Side-chain requirements at a nanobody interface with glutaredoxin 1

A redox-active cysteine, the hallmark of the glutaredoxins, sits in one of the loops that form the site examined here. The target is glutaredoxin 1 from Pseudomonadota, possibly a single domain of it, and the binder is a 117-residue nanobody. All structures and binding outcomes below come from computation, and none has been measured.

Target sequence: MITVYTKDFCPFCVQAKKQLDTMGFEYKEINIEADAKTRNWLIEQGHRTMPQIYHNGKLLVEGGAQGLAKLTEDEIRTLTGEFDFDISMKL

Starting nanobody: QVQLVESGGGLVQSGDSLRLSCTASGRSVSYAVVGWYRQAPGKRRELVADIDRKGGTYYADSVKGRFTISRDNTKDTVYLQMNSLKPEDTAVYYCNALDSFSSRFYWGKGTQVTVSS

Structure prediction before any mutation:
């Protein structure tokens, strides 16, 4: 499960969500605006920007929305455990 | 560029009070999410208190009932009122702001608080 950590008034958060929507990935959104514990957890991970994108508790990509924008759909499938073998089996 | 400035630290006796202030150069903290953190020697930096844009507050268990975070938008300042100070509160105290405009976290340089027994 992809998780997008967001805040209010965040154009890069909109960009990241729009990319995932357009590519057809499901994701959970966690808005951290009123969530001090999650904000602190992100800070402890060394993040300096919003959004941050995770998969199953592990950072999906460095660089938030800008890092995500450099990835193709196939690269995201690879990072989330969707392999070419599975795609080939469906063809 | 945003720079945060903490003030109000010092050397005090156990049981004393101090008030820390956090202000910014270049951009207002009045509508940012602001957290106070502290780091004692040899320990990890820890969240002490946090205030969101709507005035909602969070406190670490170790400081509940003794510390109060507040915001004064007329002075563009976030405060940490520290009452009943203990030697265990000795640390460098930092403010951190999540700037609404840039969506970036900014740190101050810190202010030393030392509580003697």
């Amino acid at each position: 499960m992809i998780t997008v950590y967001t805040k209010d008034f965040c154009p890069f958060c909109v960009q990241a969500k729009k990319q995932l929507d357009t590519m057809g990935f499901e994701y959970k959104e966690i808005n951290i605006e009123a969530d001090a514990k999650t904000r602190n957890w992100l800070i402890e991970q060394g993040h300096r920007t919003m959004p941050q994108i995770y998969h199953n508790g592990k950072l999906l990509v460095e660089g938030g929305a800008q890092g995500l924008a450099k990835l193709t759909e196939d690269e995201i499938r690879t990072l989330t455990g969707e392999f070419d073998f599975d795609i080939s089996m469906k063809l | 560029q945003v720079q945060l400035v903490e003030s109000g630290g010092g050397l005090v006796q156990s049981g004393d009070s101090l008030r820390l202030s956090c202000t910014a150069s270049g951009r207002s903290v009045s509508y940012a999410v602001v957290g106070w953190y502290r780091q004692a020697p040899g320990k990890r930096r820890e969240l002490v208190a946090d205030i969101d844009r709507k005035g909602g507050t969070y406190y670490a268990d170790s400081v509940k009932g003794r510390f109060t975070i507040s915001r004064d938008n007329t002075k563009d300042t976030v405060y940490l009122q520290m009452n009943s100070l203990k030697p265990e509160d000795t640390a460098v105290y930092y403010c951190n702001a999540l700037d609404s405009f840039s969506s970036r976290f900014y740190w101050g340089k810190g202010t030393q608080v030392t509580v003697s027994s």

Residues are numbered sequentially along each chain, not by an antibody scheme. In the starting model, the nanobody's CDR3 runs from target Lys7 to the loop bearing Arg48, Thr49 and Met50. CDR2 reaches target Asp8, Phe9 and Glu33, and joins CDR1 and the framework against the helical stretch from Ala36 to Ile43. Each step makes replacements in the nanobody and is compared with the template, the best design so far.

1. Phe101Tyr adds a hydroxyl to a CDR3 ring that has no steady contact with the target. Predicted affinity is essentially unchanged, and the template stays. The tyrosine finds no lasting partner either, which probably explains the indifference.

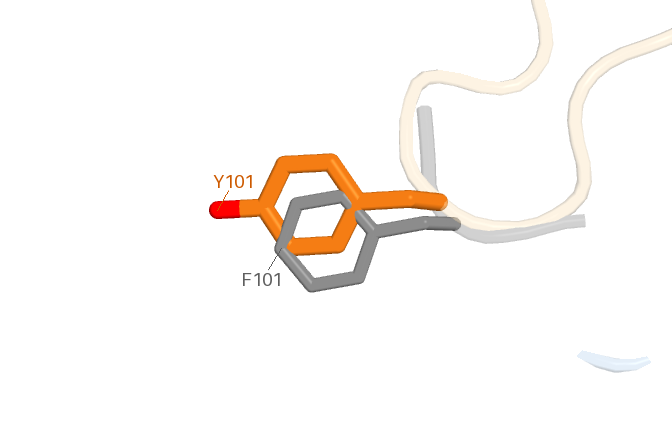
Phe101Tyr, with no target residue near enough to draw; close-ups show the old side chain in gray, the new one in orange and target residues in blue. These views use one predicted model apiece and draw its polar contacts as dashes; the text follows the consensus of the predictions, so the two can differ.

2. Leu98Phe enlarges a CDR3 side chain that rests against target Lys7. Predicted affinity falls sharply, and the leucine is retained. The ring touches target Ile32, Arg39 and Met50 as well as Lys7, but the hydrogen bonds to Lys7 from binder Ser103 and the Ser100 backbone disappear. The added bulk may displace the loop, so that wider contact comes with a poorer fit.

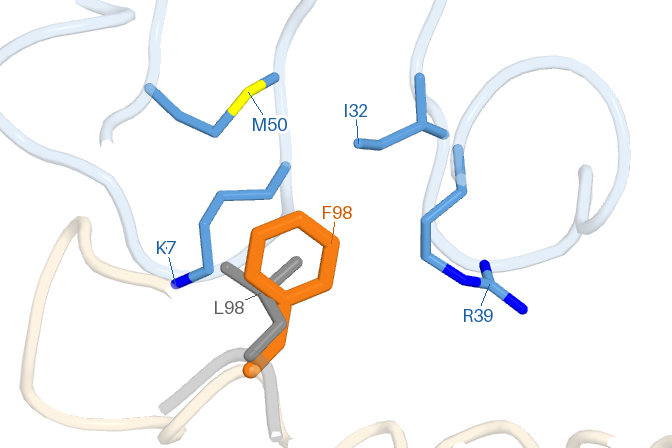
Leu98Phe with target Lys7, Ile32, Arg39 and Met50.

3. Arg53Tyr replaces a CDR2 arginine that forms salt bridges with target Asp8 and Glu33 and leans on Phe9. Predicted affinity holds level, so the template stands. The tyrosine packs against the same residues and hydrogen-bonds to Asp8, while contacts elsewhere reshuffle, including those to Lys7. A polar aromatic side chain can apparently stand in for the positive charge.

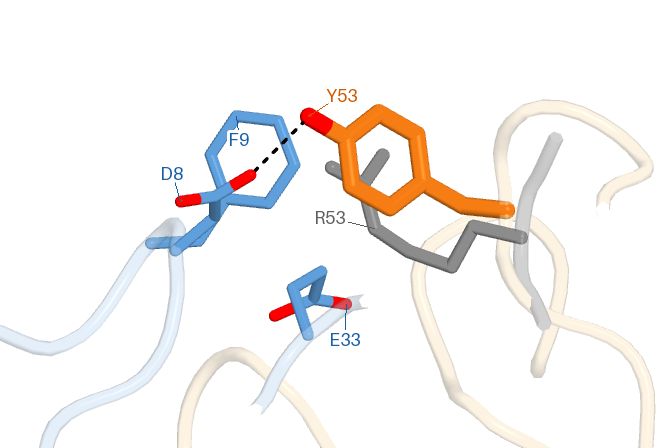
Arg53Tyr with target Asp8, Phe9 and Glu33.

4. Ser103Asn + Arg104Ser + Phe105Leu rewrites the end of CDR3. Ser103 hydrogen-bonds to target Lys7, Arg104 lies on Thr49, and Phe105 packs against Ile43, Arg48 and Met50; the backbones at 103 and 105 also pair with those of target Met50 and Arg48. Predicted affinity falls steeply, and the variant is set aside. It cannot be placed reliably on the target. This segment plausibly anchors the complex, although no single replacement can be blamed.

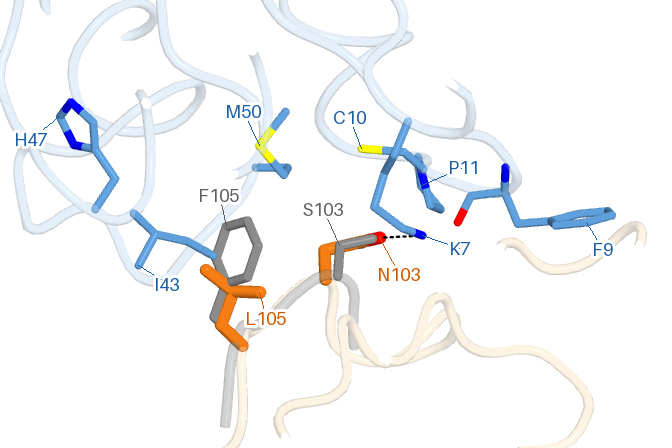
Ser103Asn and Phe105Leu with target residues including Lys7, Ile43, His47 and Met50.

5. Asp52Asn neutralizes a CDR2 residue that only grazes target Glu33 and Ala34. There is no appreciable change in predicted affinity, and the template is kept. The amide hydrogen-bonds to the backbone of Glu33, while binder Asp50 loses contact with target Ala36. These small changes may offset each other.

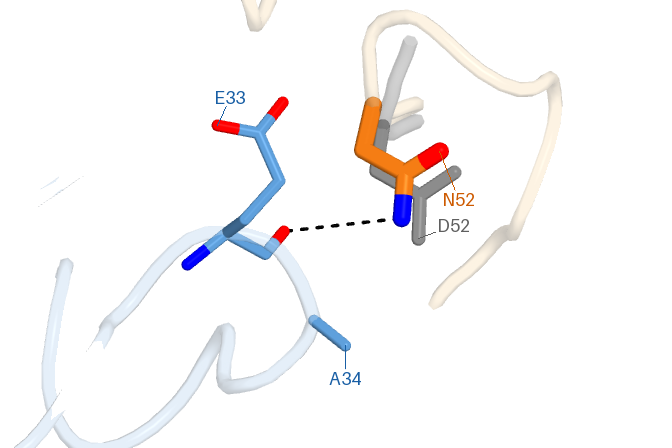
Asp52Asn with target Glu33 and Ala34.

6. Phe105Trp enlarges the CDR3 ring that sits against target Ile43, Arg48 and Met50. Predicted affinity rises, and this variant becomes the template. The indole keeps those contacts and the backbone hydrogen bond to Arg48, and extends to target Ile32, Leu42, His47 and Thr49. It likely fills a largely hydrophobic hollow between helix and loop more completely than phenylalanine does.

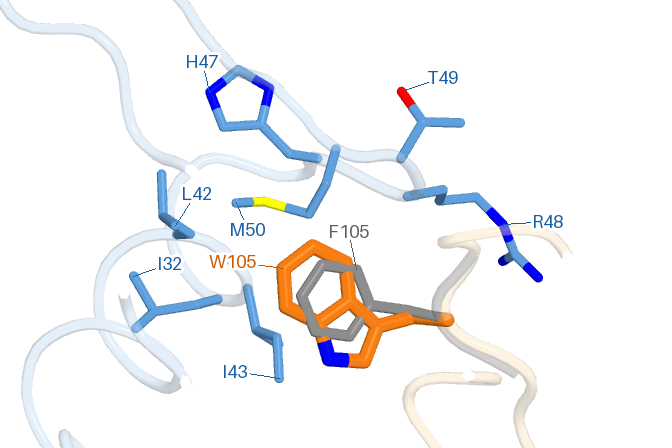
Phe105Trp with target Ile32, Leu42, Ile43, His47, Arg48, Thr49 and Met50.

7. Asp52Arg + Arg53Gly + Tyr58Phe alters CDR2. Asp52 brushes target Glu33, Ala34 and Arg39, Arg53 pairs with Asp8 and Glu33 and touches Phe9, and Tyr58 rests on Ala36 and Lys37. Predicted affinity falls, leaving the template in place. Arg52 packs on Glu33 and Ala34 and hydrogen-bonds to the Ala34 backbone, but Gly53 scarcely reaches Glu33 and Phe58 keeps only Ala36. Hydrogen bonds to target Asn40 and Lys7 also go. Removing the side chain at 53 is a plausible cause, though it is not tested alone.

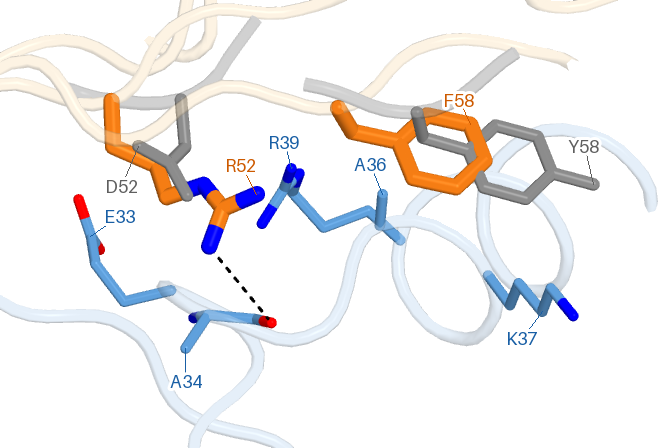
Asp52Arg and Tyr58Phe with target Glu33, Ala34, Ala36, Lys37 and Arg39.

8. Phe101Tyr is now made in the Trp105 template, where Phe101 still lacks a steady target contact. Predicted affinity stays about the same, and the replacement is not adopted. The hydroxyl again appears to have nothing to engage.

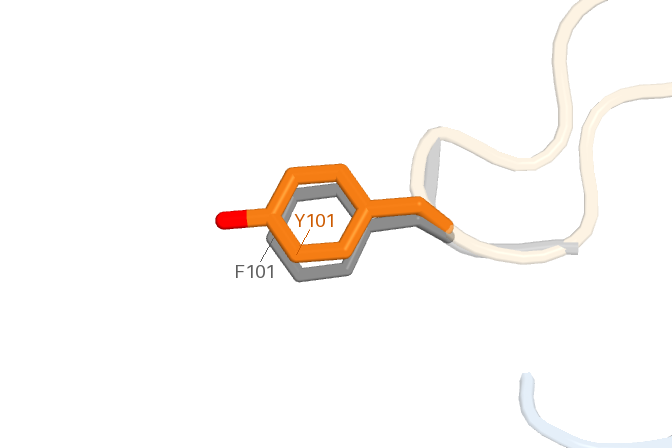
Phe101Tyr, with no target residue close enough to be shown.

9. Arg104Trp puts an indole in place of the CDR3 arginine lying on target Thr49. The result is a fall in predicted affinity, so arginine remains. Tryptophan reaches only the same threonine, and binder Ser103 loses its hydrogen bond to target Lys7. Unlike its neighbor, position 104 seems to face no hollow that would reward a large ring.

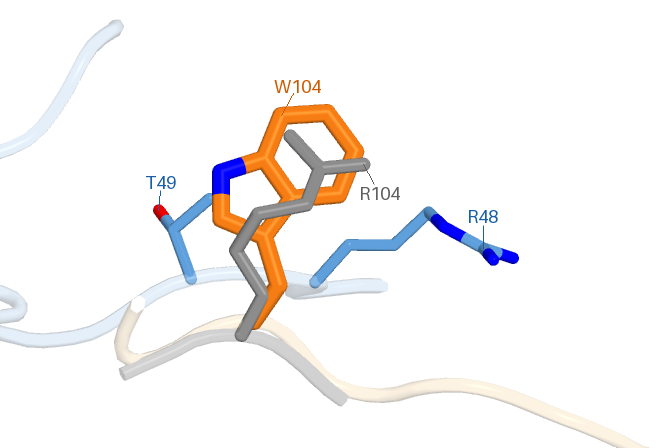
Arg104Trp with target Arg48 and Thr49.

10. Ser30Arg + Asp52Asn + Trp105Phe spans all three CDRs. Ser30 has no steady target contact, Asp52 lightly touches Glu33, Ala34 and Arg39, and Trp105 occupies the hollow beside Ile43 and Met50. Predicted affinity falls, and none of the three is carried forward. Arg30 finds no partner, Asn52 stays marginal, and Phe105 gives up target Ile32, Leu42 and His47. Since this undoes step 6, the smaller ring is the likeliest cause.

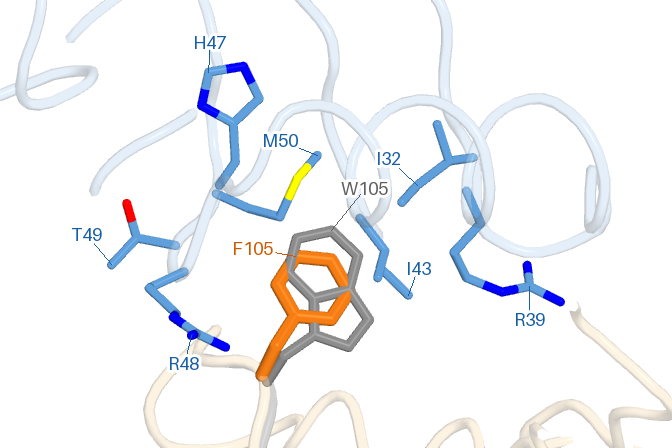
Trp105Phe with target residues including Ile32, Ile43, His47, Arg48 and Met50.

11. Trp105Ser swaps the indole, which contacts target Ile32, Leu42, Ile43 and His47 through Met50, for a small polar group. Predicted affinity falls drastically, and tryptophan is kept. No dependable binding arrangement emerges. Serine could still offer the backbone hydrogen bond to Arg48, so the side chain's packing is presumably what matters. The predicted order here, tryptophan above phenylalanine above serine, follows hydrophobic bulk.

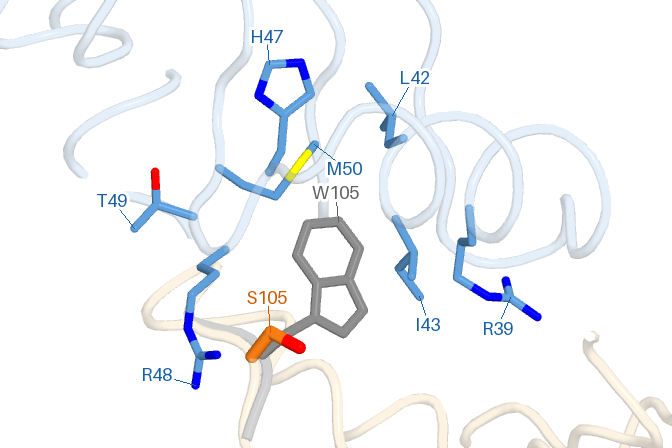
Trp105Ser, laid onto the earlier design's pose, with target residues including Leu42, Ile43, His47 and Met50.

12. Leu98Asn makes the CDR3 residue against target Lys7 polar at a similar size. Predicted affinity falls, and the template is unchanged. Asparagine still touches Lys7, but the hydrogen bonds from binder Ser100 and Ser103 are lost, and Trp105 trades target Leu42 for Arg39. Together with step 2, this suggests that a medium aliphatic side chain seats the loop best.

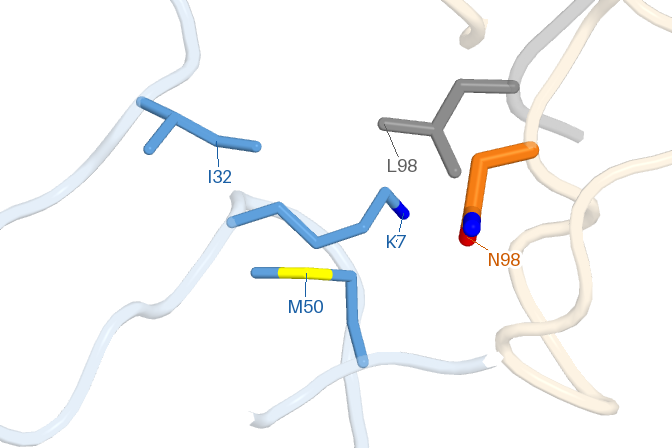
Leu98Asn with target Lys7, Ile32 and Met50.

13. Val33Ile + Leu98Phe + Ser103Lys enlarges a CDR1 residue on target Arg39 and two CDR3 residues that meet Lys7, of which Ser103 also pairs with the Met50 backbone. A large fall in predicted affinity follows, and the variant is dropped. Its position on the target is too uncertain to yield contacts. Phe98 was already costly alone, and Lys103 may add repulsion near Lys7, but their shares cannot be separated.

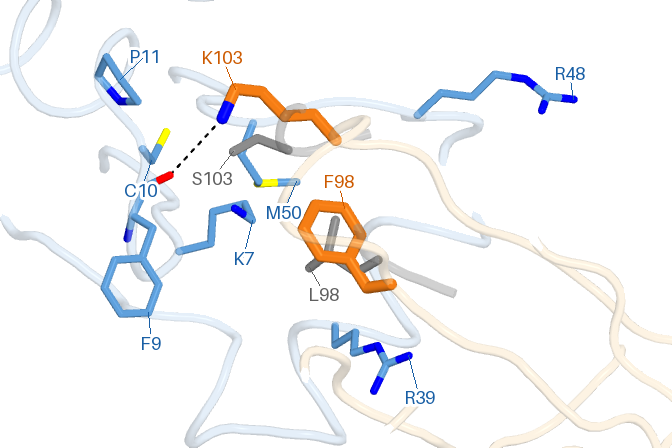
Ser103Lys and Leu98Phe with target residues including Lys7, Phe9, Arg39 and Met50.

14. Ser100Val changes a CDR3 residue whose backbone hydrogen-bonds to target Lys7. Predicted affinity is about level, and serine stays. Valine preserves the bond and adds contact with target Phe9, while binder Trp105 slips away from Ile32. A bond made by the main chain would be expected to tolerate such a substitution.

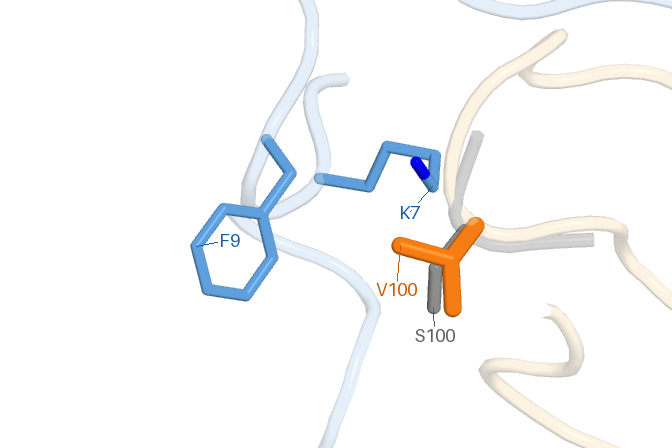
Ser100Val with target Lys7 and Phe9.

15. Val33Ile, on its own, adds one carbon to the CDR1 side chain resting on target Arg39. Predicted affinity rises, making this the template. Isoleucine keeps Arg39 and also reaches target Glu33, probably closing a small gap beside the nonpolar stems of these charged residues. The fall in step 13 therefore likely came from the accompanying replacements.

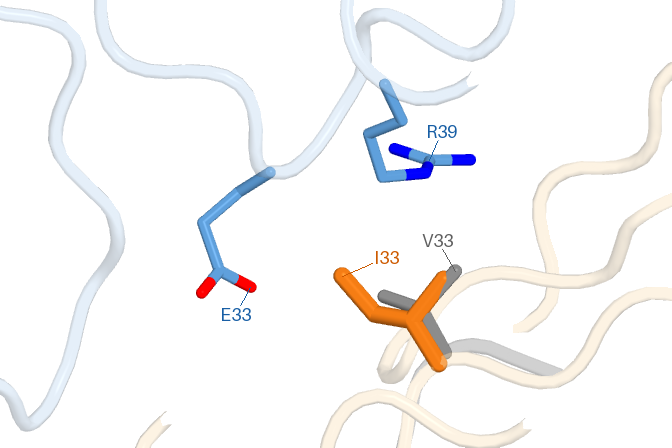
Val33Ile with target Glu33 and Arg39.

16. Asp52Asn + Lys54Tyr + Asp99Thr removes three charges. In CDR2, Asp52 skims target Glu33, Ala34 and Arg39 and Lys54 has no steady contact; in CDR3, Asp99 hardly touches Lys7. Predicted affinity rises, and all three are carried forward. Asn52 hydrogen-bonds to the Glu33 backbone, Tyr54 packs on Asp8 and Glu33 and hydrogen-bonds to Asp8, and the Thr99 backbone bonds to Lys7. Binder Arg53 gains a hydrogen bond to the Asp8 backbone, Phe101 reaches target Pro11, and Ser103 packs on Met50. Marginal positions appear to have become working contacts, but credit belongs to the set, since Asp52Asn alone was neutral earlier and the others are not tested singly.

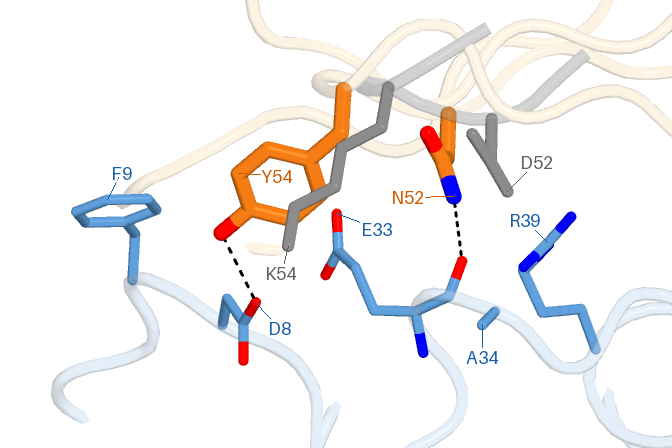
Asp52Asn and Lys54Tyr with target Asp8, Phe9, Glu33, Ala34 and Arg39.

The best design overall is that of step 16, carrying Val33Ile + Asp52Asn + Lys54Tyr + Asp99Thr + Phe105Trp. Its predicted affinity is far above that of the starting nanobody, and its interface is modelled with confidence.

Final nanobody: QVQLVESGGGLVQSGDSLRLSCTASGRSVSYAIVGWYRQAPGKRRELVADINRYGGTYYADSVKGRFTISRDNTKDTVYLQMNSLKPEDTAVYYCNALTSFSSRWYWGKGTQVTVSS

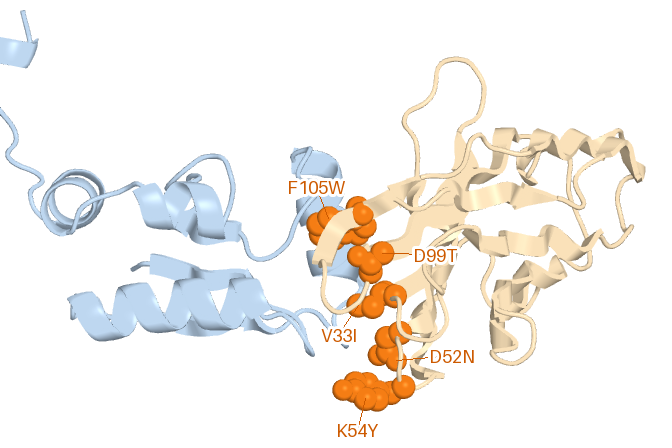
The whole final complex, with the target in pale blue, the binder in pale orange and the side chains that differ from the start as orange spheres.

Against this target, the predictions favor above all a large aromatic residue, tryptophan among those tried, at binder position 105, filling the hollow around target Leu42, Ile43, His47 and Met50. Around it they favor Leu98 and a CDR3 that pairs with the backbones of target Arg48 and Met50 and hydrogen-bonds to Lys7. The best design keeps Ser103 and Arg104 for this segment. Isoleucine is preferred to valine at binder position 33, against target Glu33 and Arg39.

At the acidic patch of target Asp8 and Glu33, the models favor long, hydrogen-bonding side chains: arginine or tyrosine at binder position 53, and Tyr54 in combination with Asn52 and Thr99. The salt bridge from binder Asp50 to target Arg39 and the hydrogen bond from binder Tyr37 to target Asn40 persist in the final model, though neither binder residue is varied. Positions 100 and 101 tolerate the modest changes tried. The predictions argue against a small polar residue at 105, phenylalanine or asparagine at 98 and tryptophan at 104, and, less certainly, against glycine at 53 or a larger residue at 103.